Side-chain substitutions in a minibinder for S-adenosylmethionine decarboxylase proenzyme

The target is S-adenosylmethionine decarboxylase proenzyme from Gammaproteobacteria.

Target sequence: MIDVKTSQSYQEPQTTESSLAQSDTAGRHFIVDFWGAHYLENVDVLEQALTDAASVAGAVLLHIHLHKFTQGGGVTGVALLAESHISVHTWPERDYAAFDVFMCGDAKPQDAVALLERVFKPTKTKISEILRGKE

Starting binder sequence: QPNLSPREREERGYDILLAALLRKIMEEEDPEEVLEAFMLRREVQKEDPRRKYMGPGYYNANPRVVYSEEEVEEGAEYLPPELRRKVLEVLSQ

Modelled complex:
Amino acid sequence: MIDVKTSQSYQEPQTTESSLAQSDTAGRHFIVDFWGAHYLENVDVLEQALTDAASVAGAVLLHIHLHKFTQGGGVTGVALLAESHISVHTWPERDYAAFDVFMCGDAKPQDAVALLERVFKPTKTKISEILRGKE
Amino acid sequence: QPNLSPREREERGYDILLAALLRKIMEEEDPEEVLEAFMLRREVQKEDPRRKYMGPGYYNANPRVVYSEEEVEEGAEYLPPELRRKVLEVLSQ
Repeated sequence: MIDVKTSQSYQEPQTTESSLAQSDTAGRHFIVDFWGAHYLENVDVLEQALTDAASVAGAVLLHIHLHKFTQGGGVTGVALLAESHISVHTWPERDYAAFDVFMCGDAKPQDAVALLERVFKPTKTKISEILRGKE
Repeated sequence: QPNLSPREREERGYDILLAALLRKIMEEEDPEEVLEAFMLRREVQKEDPRRKYMGPGYYNANPRVVYSEEEVEEGAEYLPPELRRKVLEVLSQ
């Protein structure tokens, strides 16, 4: 076995339910905060990142829309998926981005979160997983 | 499938390239090479004939499938020469 040491910018979600079986849920919703992140004014990078995040998670991208605010403002946007959505809002003046990664079915939203971390290279992350539709 | 039409063969070629680049993004340790693979994936998508009529969802290439070097090289033949060279360089070890 080869001992490979990789960056640990992404960690398993901190909820107790994420470490157990997810029976009886409609979907998994990751609330993602990135500080010290890069490319937060670049609408082309953001669009491609949402597209690739859907692909790596095994989700089907239906539509994507991003809006860039003027004069060095941030970007807000959403990728609509057959499995739900990924959304983003950036604050370039704070080097901060907020993502929502919500997916149902056999999709793997944790892989989308990992791709986003690899693209935007935050120096600090906070990731919370919420199980949706569990009574 | 061994009996793919020319169109299906081209589409599979693009699927292979897009999956390989996505896998590179997820596995590469050098952040600059991650970004390069990421930006090249965008360029490859612009060349895919399906882009003009299929919408964004058609790019659901599965990054968990590992394609041989030969399969990647065959897919790259559909790209313009300069993009082909860049993609093959990034995907080589």

Every structure and binding outcome here is a computed prediction, with no measured affinity behind it.

Step 1. The binder substitutions M26W and R64Q together give a large predicted loss. M26, in the first helix, nestles against target V56, A114, L115 and R118, while the loop residue R64 forms a salt bridge with target D111. The variant cannot be placed reliably on the target. Tryptophan may be too bulky for the space that flexible methionine fills, and glutamine gives up the charge pairing, but the two effects cannot be separated. The starting sequence remains the working design.

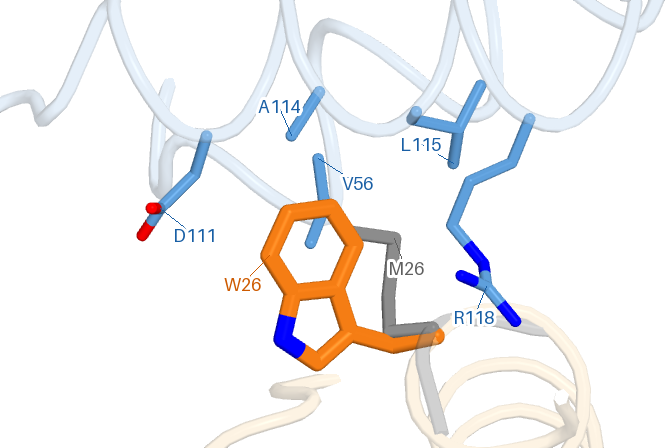
M26W overlaid on the earlier pose near target V56, A114, L115 and R118, with the old side chain gray, the new one orange and target residues blue. In every panel, a dashed line is a polar contact in that particular model; the discussion ignores those that don't recur across predictions.

Step 2. R41P is expected to reduce affinity sharply. Binder R41, in the second helix, lies against target D52 and forms a salt bridge with it. Proline has neither the charge nor the amide hydrogen that helical hydrogen bonding needs, so it probably damages both the contact and the helix. No dependable complex emerges, and arginine stays.

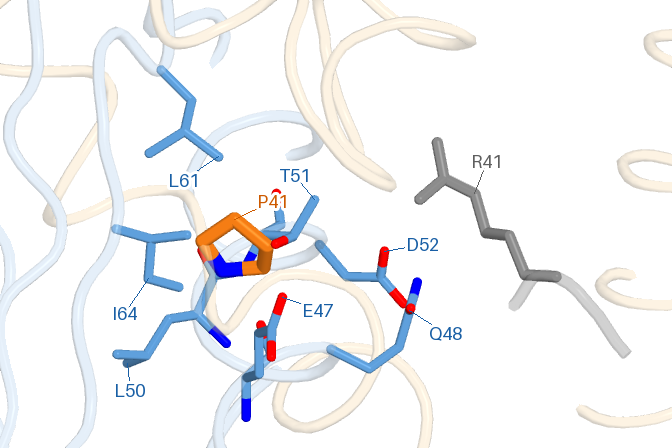
R41P overlaid on the earlier pose, with target Q48, T51 and D52.

Step 3. E27D is predicted to be neutral. Binder position 27, in the first helix, only grazes target R118 with either acid, so shortening the side chain has little to disturb. Binder R64 no longer rests against target K108, at no evident cost. The working design keeps glutamate.

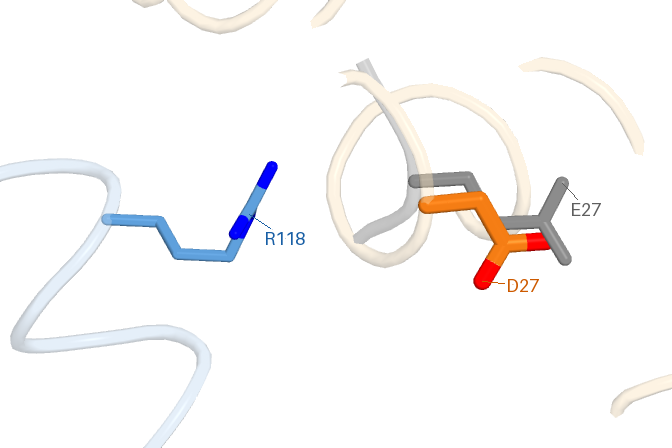
E27D beside target R118.

Step 4. The combination of I25A, E27Q and F38Y is predicted to be strongly deleterious. Binder I25 leans on target L115, and F38, in the second helix, sits among target V45, Q48, A49, D52 and V119; E27 is peripheral. Alanine removes nonpolar surface, while tyrosine brings a hydroxyl into a snug, partly hydrophobic site. Either could explain why the variant finds no convincing pose, and none of these substitutions is kept.

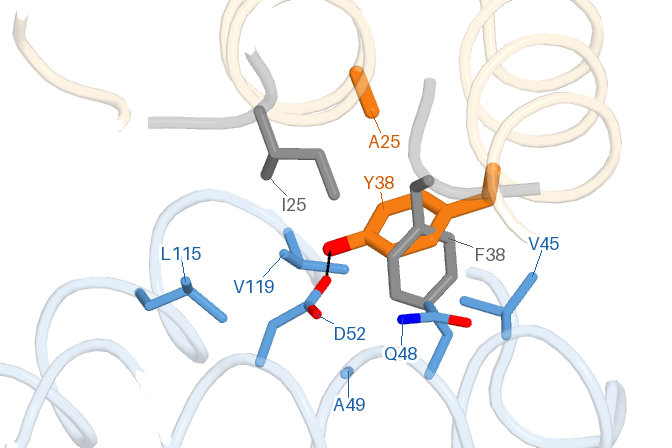
F38Y and I25A, with target V45, Q48, A49, D52, L115 and V119.

Step 5. Pairing M26S with Y59F brings a large predicted loss. Serine only brushes target V56 and R118, abandoning methionine's contacts with A114 and L115. In the binder's loop, F59 lacks the backbone hydrogen bond that Y59 makes to target S55, and G57 loses its backbone pairing with target L61. An underfilled site at position 26 is a plausible cause, although the loop weakens too. Both are discarded.

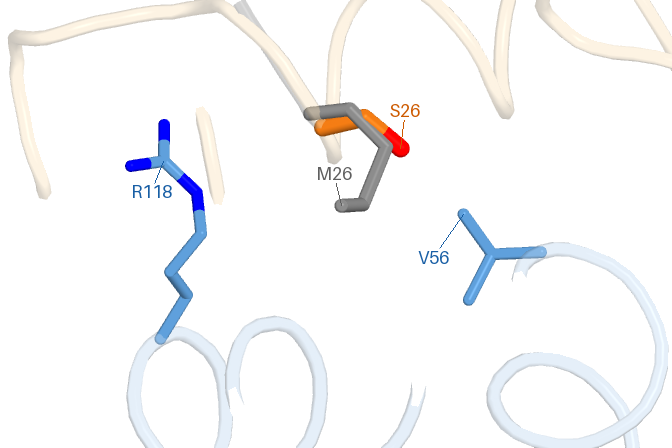
M26S near target V56 and R118, with the old binder overlaid on the new pose.

Step 6. E27K with R42L is expected to reduce affinity. Binder K27 has no lasting contact. In the second helix, L42 still touches target D44 and Q48 but cannot reproduce arginine's salt bridge to D44. Binder K46 takes up that pairing and M39 gains contacts, yet L22, I25 and M26 lose their respective contacts with target S55, L115 and A114. The gains along one helix apparently fail to offset the loosening of the other, and the working design stands.

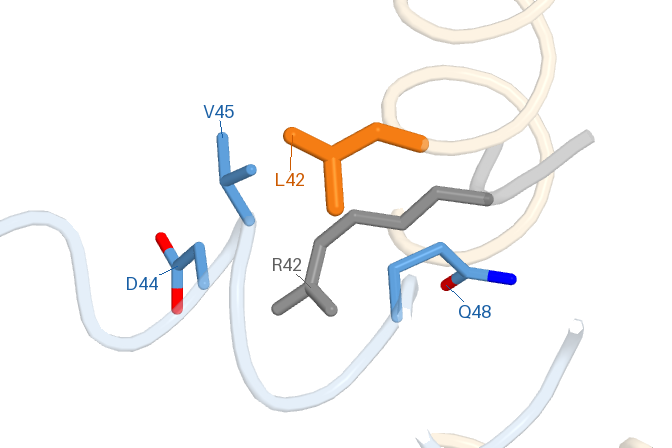
R42L, with target D44, V45 and Q48.

Step 7. A large predicted loss follows V34D, Q45Y and N60I. In the binder's second helix, V34 rests against target R118 and Q45 hydrogen-bonds to target Q48; the loop residue N60 skims target S55, A59 and V60. Aspartate might seem a natural partner for arginine, but it removes a nonpolar contact and favors helices poorly. With no trustworthy pose, the cause stays unassigned, and all three are dropped.

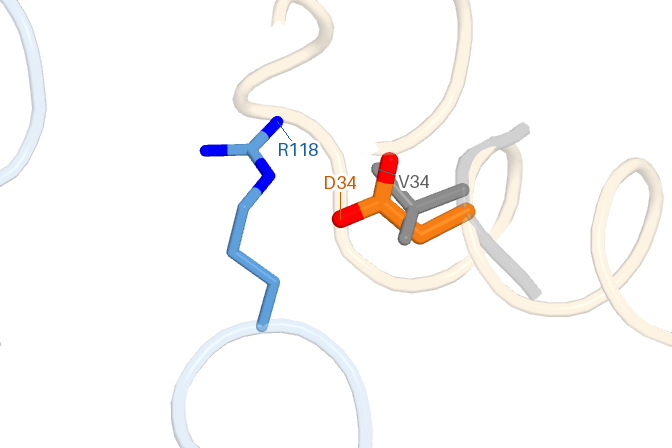
V34D overlaid on the earlier pose beside target R118.

Step 8. E29D and F38Y together are expected to reduce affinity greatly. Binder E29 is a loop residue at the fringe of target R118, whereas F38 is central, and again the complex is not reliably modelled. The recurrence of F38Y from step 4 suggests that its hydroxyl is poorly accommodated near target V45, A49 and V119, though it is never tested alone. Neither substitution is kept.

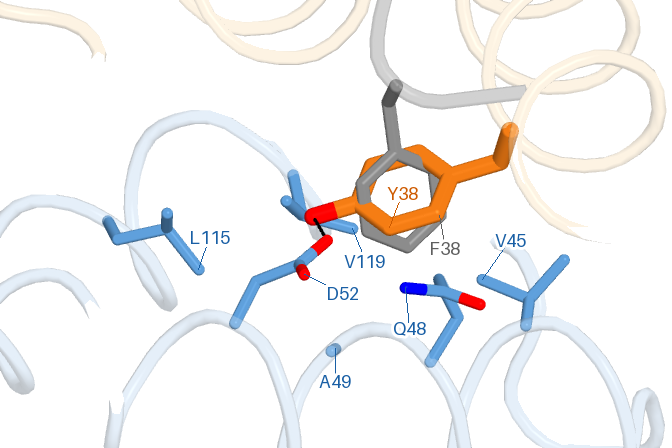
F38Y among target V45, Q48, A49, D52, L115 and V119.

Step 9. L22I, R41K and R42Y are jointly predicted to be deleterious. Binder L22, in the first helix, spans target D52, S55 and V56, but isoleucine, branching closer to the backbone, reaches only V56. K41 preserves the salt bridge to target D52, while Y42 forfeits the one to D44. Contacts from binder I25, Q45 and P56 also lapse. Even conservative exchanges may alter the fit, although the lost charge could matter as much. The set is rejected.

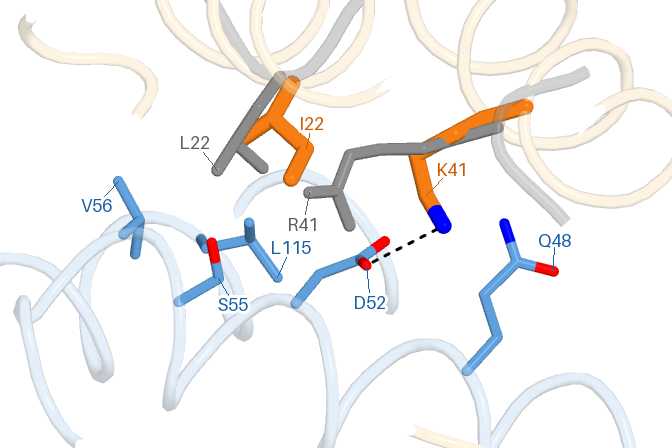
L22I and R41K, with target Q48, D52, S55 and V56.

Step 10. N60I, now alone, gives a predicted loss and is not retained. Asparagine contacts the target only lightly, and isoleucine merely grazes target S55. Binder A61 gains a backbone hydrogen bond to that serine, but G57 loses its pairing with target L61. Asparagine may therefore matter for the shape of the loop, since it adopts backbone angles that isoleucine resists.

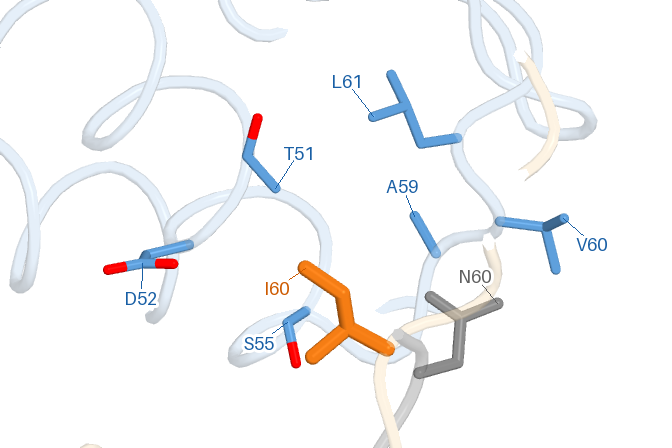
N60I near target S55, A59, V60 and L61.

Step 11. Y53R, P56R and A61N together give a predicted gain. Binder position 53, in the third helix, stays clear of the target. In the loop, R56 trades proline's contact with target L61 for a salt bridge to E47, while N61 lies against target V60 and hydrogen-bonds to the backbone of L61. Binder Y59 now meets target L61 and I64, although the earlier backbone hydrogen bonds from G57 and Y59 disappear. The loop seems to find a better seat, with no single substitution demonstrably responsible. All three enter the working design.

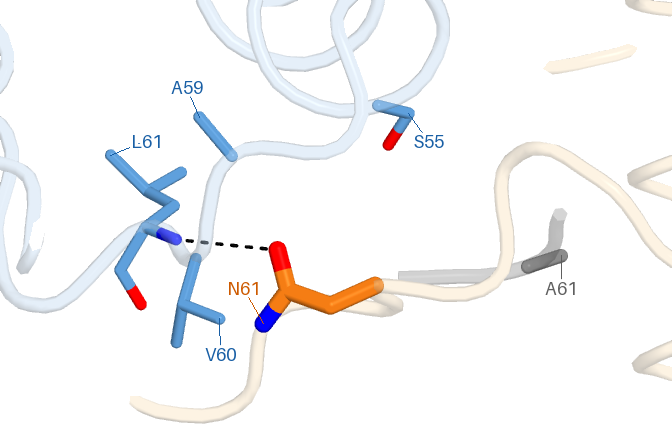
A61N near target S55, V60 and L61, with the old binder overlaid on the new pose.

Step 12. N60V is expected to reduce affinity. In the revised loop, binder N60 makes a backbone hydrogen bond to target S55, whereas valine only brushes target S55 and V60. Binder N61 also loses its hydrogen bond, and Y59 leaves target I64. As in step 10, a β-branched residue here disturbs its neighbors, supporting a conformational role for the asparagine, which stays.

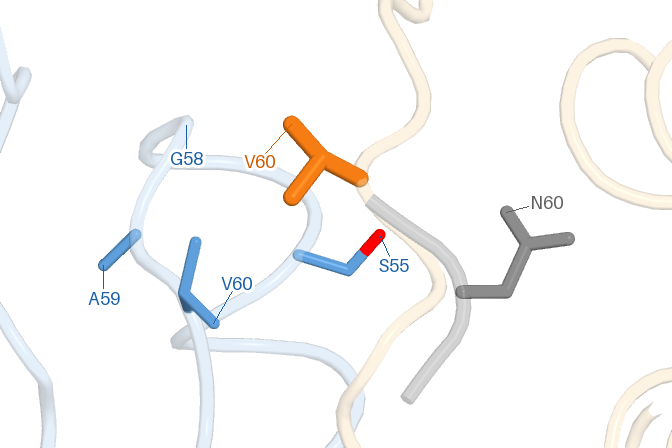
N60V near target S55 and V60, with the old binder overlaid on the new pose.

Step 13. F38L with G75A is predicted to be beneficial. Binder L38 keeps the ring's contacts with target Q48 and V119, gives up V45 and A49, and touches D52. Binder L35 and M39 now cover target V45, and R42 adds a salt bridge to E47, though N61 loses its hold on target V60 and L61. The smaller leucine may let the second helix settle more closely. A75 lies away from the target and could stabilize the fourth helix, so the credit cannot be divided. Both are carried forward.

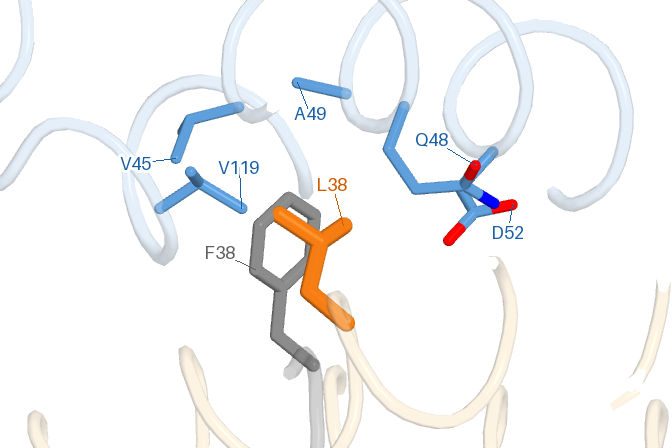
F38L among target V45, Q48, A49, D52 and V119.

Step 14. L35G, R42P and Y58W produce a large predicted loss. Binder L35 covers target Y39 and V45, R42 pairs with target D44 and E47, and Y58 has no persistent contact. Glycine and proline strip away those interactions and both tend to destabilize a helix, which probably explains the lack of a credible pose. The working design is unchanged.

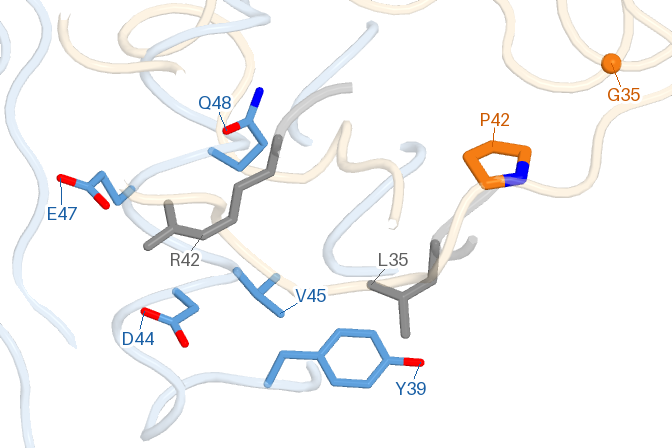
R42P and L35G overlaid on the earlier pose, with target Y39, D44, V45 and E47.

Step 15. M39D, R56L and Y58K are expected to lower affinity. Binder M39 lies against target D44 and V45, but aspartate disengages, perhaps repelled by D44. Binder R56, by now hydrogen-bonded to the backbone of target L62, gives way to a leucine touching target L61 and H63, and K58 reaches target V60. These new loop contacts apparently cannot compensate for the losses, which include binder V34's contact with target R118 and R42's bridge to E47. None is adopted.

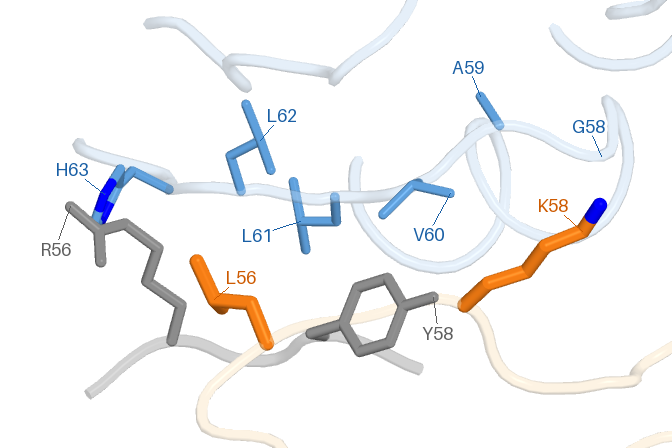
R56L and Y58K beside target V60, L61, L62 and H63.

Step 16. Q45I is expected to enhance affinity. Binder Q45 hydrogen-bonds to target Q48, while isoleucine makes only glancing contact with Q48 and T51. The contacts do not explain the gain, but they suggest that this hydrogen bond is worth little, as is common where water competes for the same groups. I45 joins the working design.

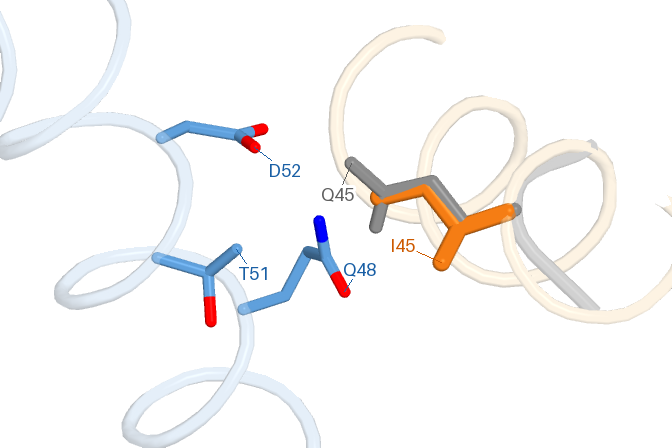
Q45I near target Q48, T51 and D52.

Step 17. L38K, N61A and R64Q are predicted to be highly deleterious. Binder L38 now sits against target V45, Q48, D52 and V119, whereas N61 and R64 have only faint contacts. Partly burying a charge between the target's valines is the likeliest problem, even with D52 nearby. The variant has no reliable pose to confirm this, and it is set aside.

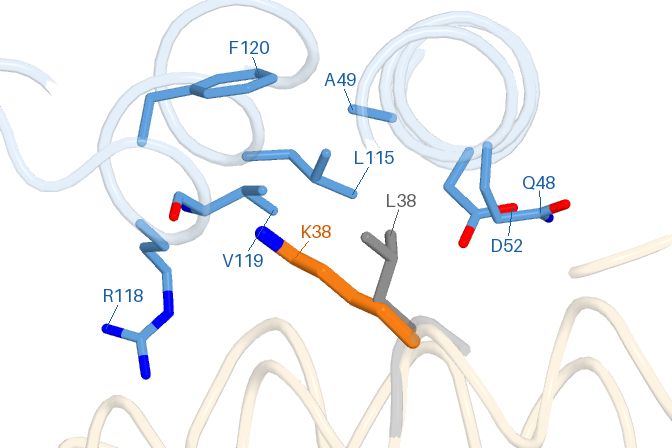
L38K overlaid on the earlier pose, with target Q48, A49, D52 and V119.

Step 18. E28N gives a predicted loss. This binder loop position makes a backbone hydrogen bond to target R118 with either residue, so the direct contacts offer no explanation. Glutamate may supply a longer-range attraction to the arginine that neutral asparagine lacks. E28 is retained.

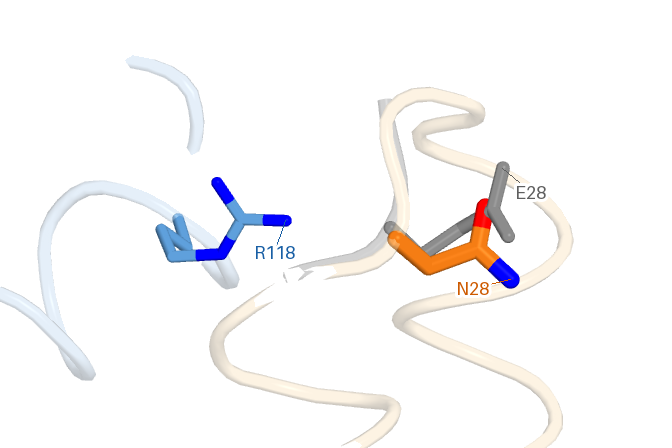
E28N beside target R118.

Step 19. M39Y is predicted to be deleterious. The binder's tyrosine keeps methionine's contact with target V45 and adds a hydrogen bond to target N42, but leaves D44. The pose shifts, and although binder P63 gains contact with target V56, R42 loses its salt bridge to E47. The rigid ring seems to win its hydrogen bond at the expense of the overall fit, so methionine stays.

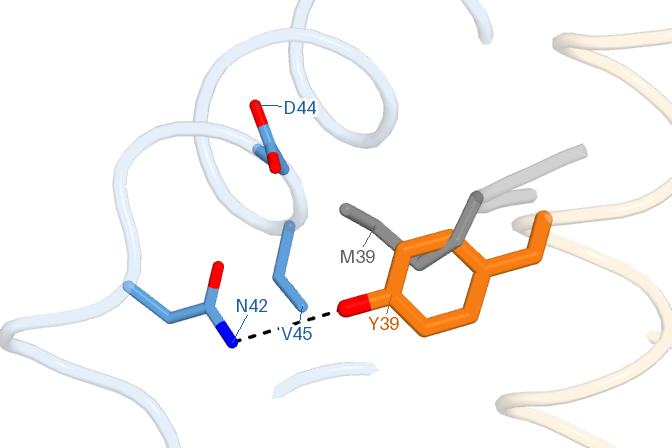
M39Y, with target N42, D44 and V45.

The best design is the working design reached in step 16, carrying F38L, Q45I, Y53R, P56R, A61N and G75A. It shows a large predicted gain over the start, and its interface is modelled with confidence.

Final binder sequence: QPNLSPREREERGYDILLAALLRKIMEEEDPEEVLEALMLRREVIKEDPRRKRMGRGYYNNNPRVVYSEEEVEEAAEYLPPELRRKVLEVLSQ

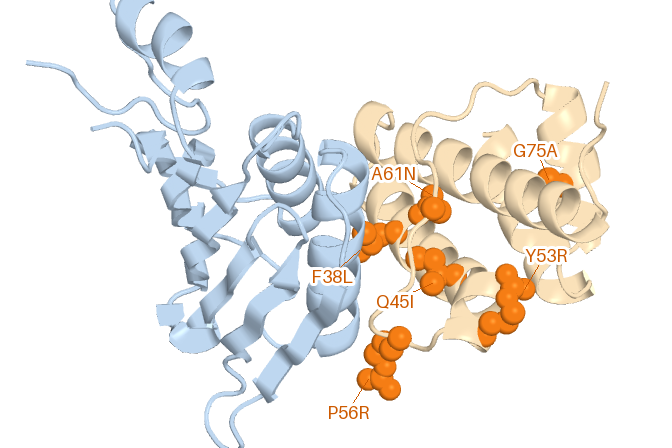
The final complex, with the target pale blue, the binder pale orange and side chains that differ from the start as orange spheres.

For this target, the predictions favor two binder helices presenting aliphatic side chains. On the first, L22, I25 and M26 cover the surface around target V56, A114 and L115, while the backbone at positions 25, 26 and 28 hydrogen-bonds to target R118, with glutamate preferred to asparagine at 28. On the second, L35, L38 and M39 cover target Y39, V45 and V119. Positive charge belongs alongside, with binder R41 facing target D52 and R42 facing D44 and E47. At the edges, isoleucine is favored over glutamine at binder position 45, and asparagine over β-branched residues at 60, beside target V60.

The predictions discourage proline or glycine in the contacting part of the second helix, loss of the charge at 42, and tyrosine at 39. They also argue against much larger or smaller residues at 26, tyrosine or lysine at 38, and an acid at 39, although these appear only in combinations. An added hydrogen bond is favored only if the surrounding packing and charge pairs survive it.